# Mutating a minibinder against a BON domain-containing protein

The target is a BON domain-containing protein from Variovorax sp. PAMC 28711.

Target sequence: MKKTDARLRRDVLAELASEPSVDASFIGIEVDSGVVLLSGCVGTYTEKWRAQHAIERVGGVKAVVDEVDVELAQSSIRTDADIARSAQNVIEWITYLPVGSVYVDAHDGWVTLAGQLDWPFQKQGAEQCIASLTGVIGITNEIRLAAAMSMTTVGVDVDAAPELRARREPGRLRGPRTAQVPRAACRH

Starting binder: SKEEKEEIKEILKEILKAFKEDFKFYQTMFLKSDDSETKEMLLRMMKSLFESIVELVLLIEKLD

Co-folded model of the target and the binder:
């Protein structure tokens, strides 16, 4: 049965309210024909990441446009060198692949991941780990899945499909600059 | 204390090592299996283990 936009919005709001790690007080939700627009701001990239993924799980959501800005507290700002080091460490701990299979770059709090992993859930897990690091305001995940493993994940419906969802292209130019602006700019 | 934190970290690292070994084993079985139902079960187990590995790594990182 097809949901109305009003019902879908209500379901999305309920899903966000049930997400314990996300303060949705400053997140705005708009729904148009199954497309959910997130706007406003959060204090950590973890909150942004979890909010988007929580909404993607709601039945009837066709796409999420994530325009939520990350406004880090001053004490949470880190140098790109520190972010890259932390990101490299956690990726090396969670992967079984040889050193150098995943490349990490950090610029103005924005982390780019590249290289190869075997499984979609590894790519997602790497992104989740980076999203949890202090200082991160955005992530571009360009990790490729190994060809043989990509072919074998096509047959697994429930867990292999999440990466096929439409996602808002990260606002790289807006994200880093917005995140380094004092909280007073958060209302964009 | 610092000594208690180091003891906890070592326990978590041993658990992490065991989970990573189990993940490798399940992946080997997945690649060997021809049965789609068995492959689905193994993939769900691998995903669950990897999620646990991620949580352990994040917990260990917090203790630093």
């Amino acid at each position: 049965m097809k949901k109305t936009d009003a019902r879908l919005r209500r379901d999305v709001l309920a899903e966000l309210a049930s997400e314990p790690s996300v303060d949705a007080s400053f997140i705005g939700i708009e729904v148009d024909s199954g497309v959910v627009l997130l706007s406003g701001c959060v204090g950590t990239y973890t909150e942004k990441w979890r909010a988007q993924h929580a909404i993607e799980r709601v039945g009837g959501v066709k796409a999420v446009v994530d325009e939520v800005d990350v406004e880090l507290a001053q004490s949470s700002i880190r140098t790109d060198a520190d972010i890259a080091r932390s990101a490299q460490n956690v990726i090396e701990w969670i992967t079984y692949l040889p050193v150098g299979s995943v490349y990490v770059d950090a610029h103005d709090g924005w982390v780019t991941l590249a290289g190869q992993l075997d499984w979609p859930f590894q790519k997602q897990g790497a992104e989740q780990c980076i999203a949890s690091l202090t200082g991160v305001i955005g992530i571009t995940n360009e990790i490729r899945l190994a060809a043989a493993m990509s072919m074998t994940t096509v047959g697994v419906d429930v867990d292999a499909a999440p990466e096929l969802r439409a996602r808002r292209e990260p606002g790289r130019l807006r994200g880093p600059r917005t995140a380094q602006v004092p909280r007073a700019a958060c209302r964009h | 204390s610092k000594e208690e934190k180091e003891e906890i970290k070592e326990i978590l690292k041993e658990i992490l090592k065991a989970f990573k070994e189990d993940f490798k084993f399940y992946q080997t079985m997945f690649l060997k299996s021809d049965d789609s139902e068995t492959k689905e079960m193994l993939l769900r187990m691998m995903k669950s283990l990897f999620e646990s590995i991620v949580e352990l790594v994040l917990l260990i990182e917090k203790l630093d």

All structures and binding effects here are model predictions, not laboratory measurements.

## Round 1: K24S + K47S + V54P

In the binder's first helix, K24 hydrogen-bonds to target Y96. In its second, K47 touches target F121, and V54 meets target G125 and C129. (Numbers above 64 always belong to the target.) The variant's affinity is estimated to be lower than that of the parent sequence, the best design so far.

The binder shifts, S24 lacks the hydrogen bond, and S47 only grazes F121. Proline keeps valine's neighbors but probably distorts the helix.

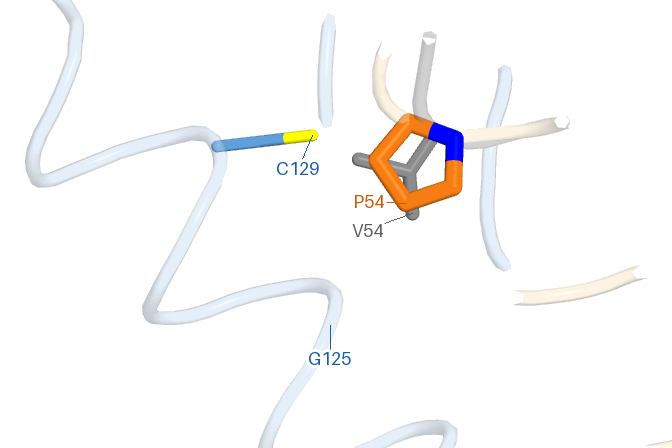
V54P beside target G125 and C129, with the old binder overlaid on the new pose (old side chain gray, new orange, target blue). Here and below, any dashes link polar atoms that lie close in one sampled model; the description keeps to bonds found in a majority of the models.

## Round 2: I60L + D64Q

Near the binder's C-terminus, I60 rests against W93, while D64 has no lasting partner. Engineered into the parent sequence, the pair is predicted to tighten binding and is carried forward.

Both L60 and Q64 touch W93, and V57 gains C129. Fuller coverage of the tryptophan ring may explain the gain.

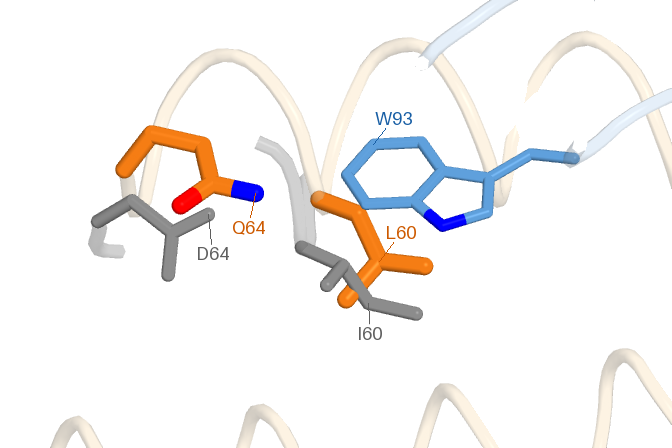
I60L and D64Q beside target W93.

## Round 3: F30L + M46A + K47R

Binder F30 contacts W119 and V154, M46 spans W119 and F121, and K47 touches F121. Here the computed call is that binding is sharply down.

R47 retains F121, but L30 loses V154, A46 hardly reaches F121, and Q27 loses its hydrogen bond to W119. The smaller side chains probably leave this aromatic patch poorly covered.

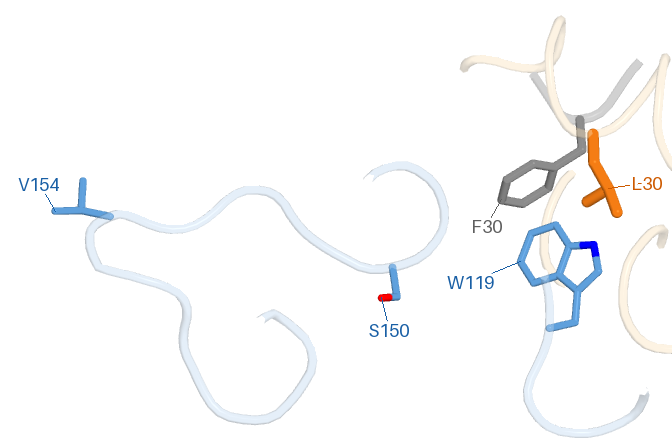
F30L with target W119, S150 and V154.

## Round 4: K24R + L43A + V54D

Binder K24 lies against Y96, L43 against W119 and V154, and V54 against G125, Q128 and C129. Carrying these mutations, the modelled complex appears far less stable than with the parent sequence.

No reliable binding arrangement emerges, so the new contacts are unknown. Burying aspartate's charge where valine sat is a plausible cost, as is shortening L43.

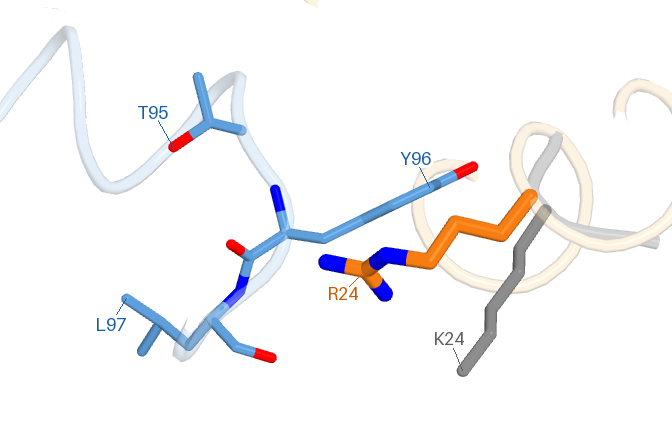
K24R near target T95, Y96 and L97, with the variant overlaid on the earlier design's pose.

## Round 5: K20R + L43Y + V57A

Binder K20 hydrogen-bonds to the backbone of W93 and T95, L43 touches W119 and V154, and V57 contacts V90, W93, I94 and C129. When these mutations are introduced, predicted binding improves, and the variant becomes the parent sequence.

Y43 reaches W119 and F121, R20 keeps the W93 bond, and A57 touches only W93. The binder repositions, bringing L58 to S132 and letting E61 hydrogen-bond to S86. Aromatic packing at one end and a closer fit at the other may both contribute.

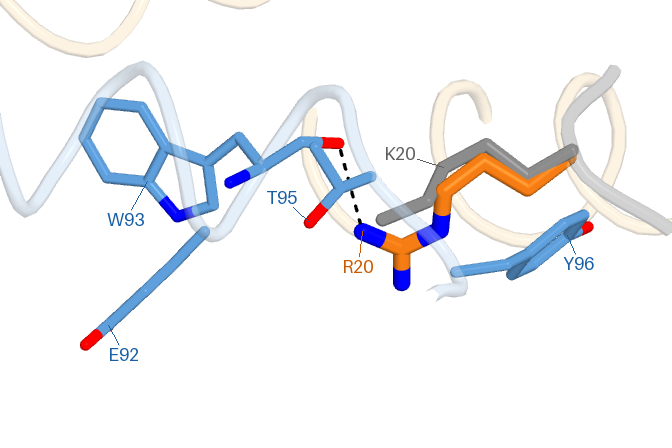
K20R beside target E92, W93, T95 and Y96.

## Round 6: F19D + R20K

Binder F19 has no consistent target contact, while R20 bonds to the W93 backbone and touches Y96. The variant's affinity is estimated to be close to that of the parent sequence, which is retained.

D19 also makes no lasting contact, and K20 bonds to the backbone of E92, W93 and T95. Either basic residue seems able to serve these carbonyls, although opposing effects of the two mutations could be cancelling.

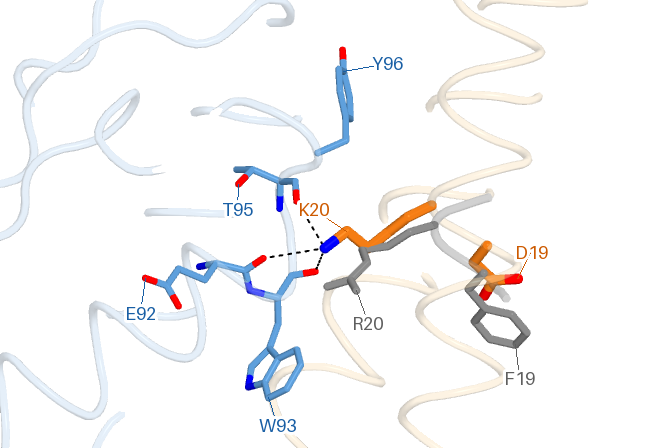
R20K and F19D with target E92, W93, T95 and Y96.

## Round 7: A57I + E61D

Binder A57 touches W93, and E61 hydrogen-bonds to S86 and N89. Engineered into the parent sequence, these mutations are predicted to loosen binding greatly.

I57 adds I94 and C129, but D61 loses its hydrogen bonds, L58 leaves S132, and L60 leaves W93. Aspartate may be too short, and isoleucine may wedge the helix away.

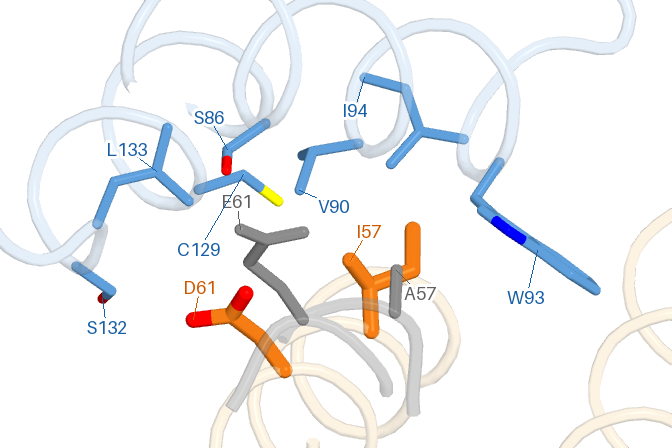
E61D and A57I with target S86, V90, W93, I94, C129, S132 and L133.

## Round 8: K17L + R20L + F50L

Binder K17 has no regular partner, R20 bonds to the W93 backbone, and F50 nestles among I94, F121 and Q122. The prediction here is that binding is down.

L17 remains unengaged. L20 touches Y96 but its side chain cannot hydrogen-bond, and L50 no longer reaches I94. Either loss could account for the drop.

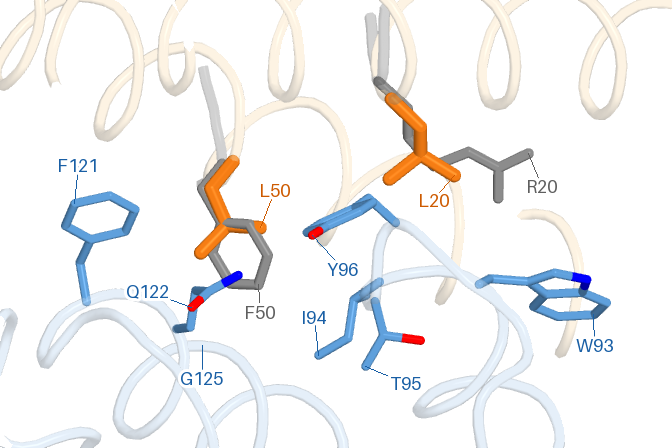
F50L and R20L with target W93, I94, T95, Y96, F121, Q122 and G125.

## Round 9: F23Y + F50V + E55I

Binder F23 touches Y96 and F121, F50 contacts I94, F121 and Q122, and E55 brushes Q128. With these mutations, the modelled complex appears less stable.

Y23 gains a hydrogen bond to Q122 but leaves F121, V50 loses I94 and Q122, and I55 finds no partner. R20 also loses its W93 bond. As in round 8, a smaller residue 50 probably underfills its site.

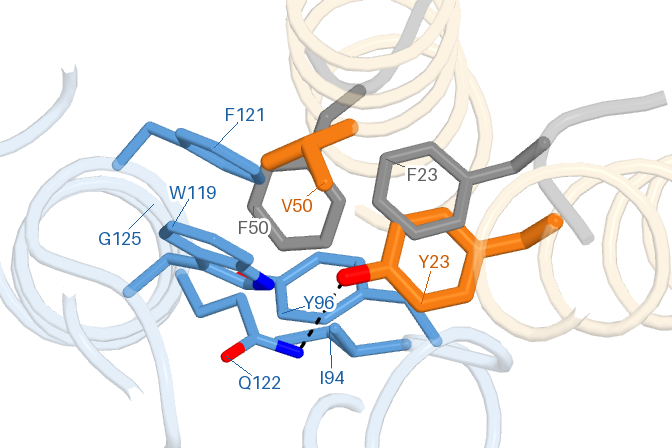
F23Y and F50V with target I94, Y96, W119, F121, Q122 and G125.

## Round 10: R20Y + Q27V

Binder R20 bonds to the W93 backbone, and Q27 hydrogen-bonds to W119. When both are replaced, predicted binding holds steady, and the parent sequence stays.

Y20 bonds to the T95 backbone instead, while V27 scarcely contacts W119. This suggests that position 20 need not be charged and that the Q27 bond is dispensable here.

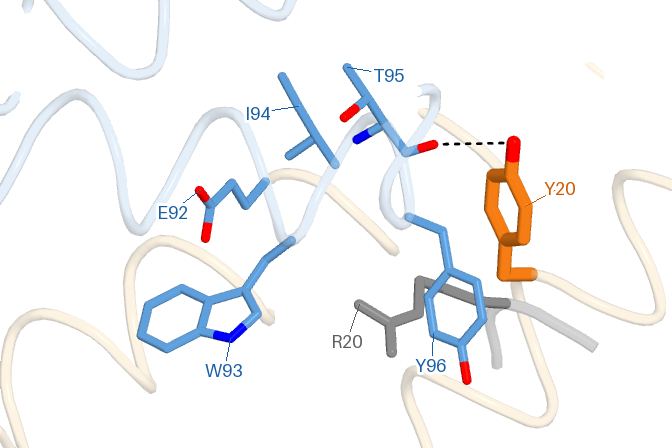
R20Y beside target E92, W93, I94, T95 and Y96.

## Round 11: Q27I + F50W

Binder Q27 sits against W119, and F50 among I94, F121 and Q122. The variant's affinity is estimated to be far below that of the parent sequence.

W50 keeps those neighbors and bonds to the F121 backbone, but the binder moves and I27 touches Y96 instead of W119. Since Q27V was tolerated in round 10, tryptophan's bulk is the likelier cause, though neither mutation is isolated.

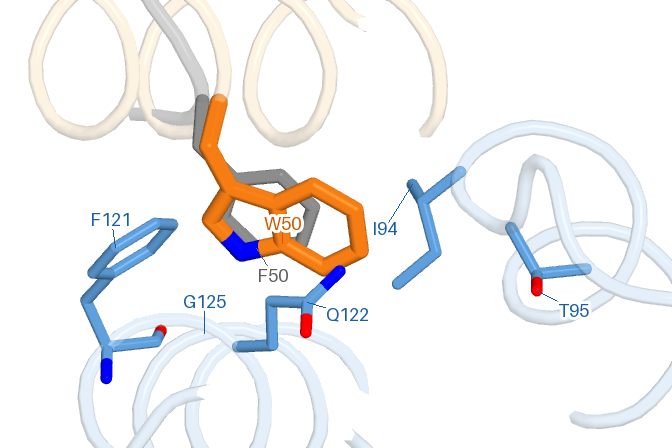
F50W with target I94, T95, F121, Q122 and G125.

## Round 12: F23M + L58T

Binder F23 contacts Y96 and F121, and L58 lies against C129 and S132. Together, the mutations are predicted to loosen binding.

M23 loses F121, T58 only skims its partners, and R20 loses its W93 bond. Threonine may be too small and polar here, and methionine may fit less well than a flat ring.

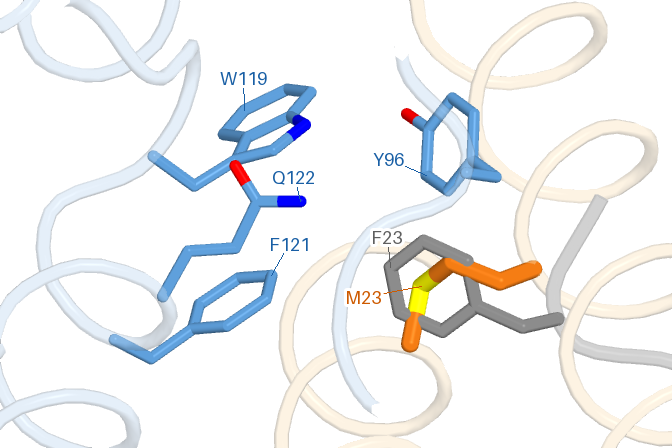
F23M with target Y96, W119, F121 and Q122.

## Round 13: R20K + L58I

Binder R20 bonds to the W93 backbone, and L58 contacts C129 and S132. The computed call is that binding is up, and both mutations enter the parent sequence.

K20 bonds to the backbone of E92, W93 and T95. I58 adds Q128, which now also touches V54 and hydrogen-bonds to E55. R20K brought no gain alongside F19D, so isoleucine's fit may matter more, but the evidence is indirect.

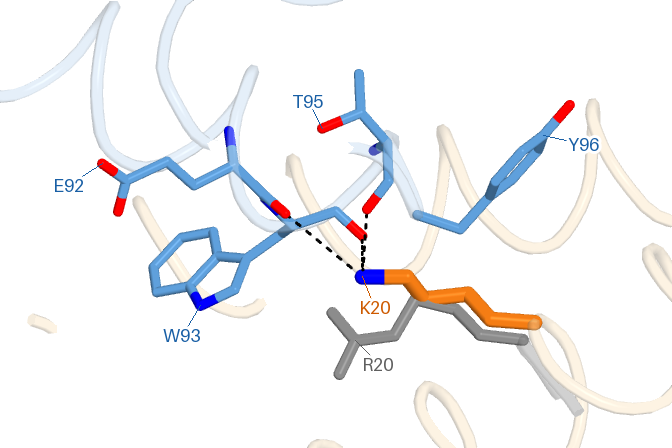
R20K beside target E92, W93, T95 and Y96.

## Round 14: F23M + Y43K + L60I

Binder F23 touches F121, Y43 covers W119, F121 and V156, and L60 meets W93. Carrying these mutations, the modelled complex appears much less stable.

M23 and I60 keep their partners, but K43 retains only W119, and Q27 loses hold of that residue. Trading a broad ring for a flexible, charged chain probably suits this hydrophobic patch poorly.

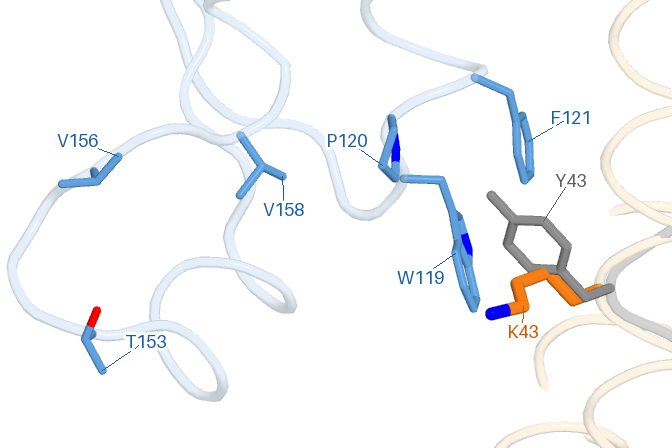
Y43K with target W119, P120, F121, T153, V156 and V158.

## Round 15: K47L + L60T

Binder K47 rests on F121, and L60 on W93. When these mutations are introduced, predicted binding declines, so the parent sequence stands.

Both new residues keep their partners, but Q64 loses W93. Threonine may cover the tryptophan less well, though the contacts say little about L47's part.

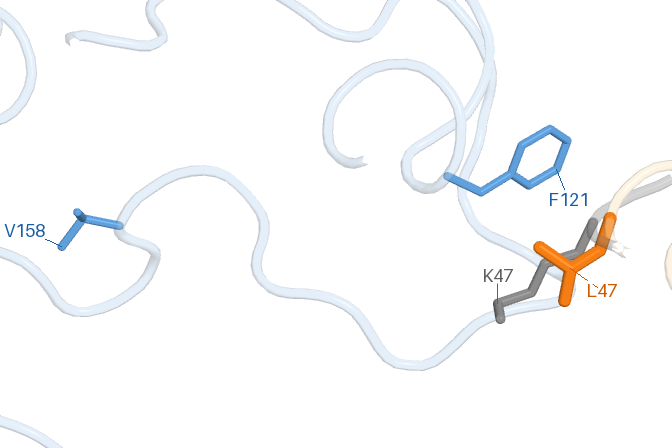
K47L with target F121 and V158.

## The resulting design

The best design is the round 13 variant, predicted to bind far better than the start. It carries L43Y + V57A + L58I + I60L + D64Q, with position 20 back to lysine.

Final binder: SKEEKEEIKEILKEILKAFKEDFKFYQTMFLKSDDSETKEMLYRMMKSLFESIVELAILLEKLQ

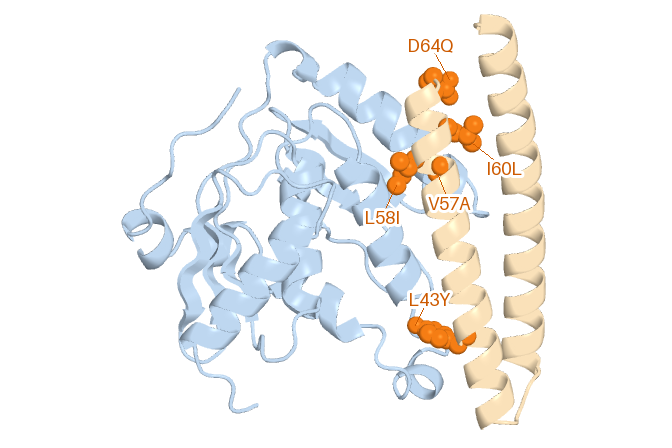
The final complex, with the target pale blue, the binder pale orange, and side chains that differ from the start as orange spheres.

## What this target wants

Mutations always came in groups, so individual preferences are inferences. Around target W119 and F121, the predictions favor large hydrophobic or aromatic binder residues: F23, F30, Y43 and M46. Between target I94, F121 and Q122, they favor F50 over both smaller and larger replacements.

Around target W93, they favor a small A57 alongside L60 and Q64, with hydrophobic V54 and I58 facing target Q128 and C129. Polar anchoring comes from a hydrogen-bond donor at binder position 20, facing the E92–T95 backbone, and from E61, which is long enough to reach target S86 and N89.

The predictions argue against proline or aspartate at binder position 54, lysine at 43, threonine at 58 or 60, and a bulky residue 57 paired with a shortened residue 61.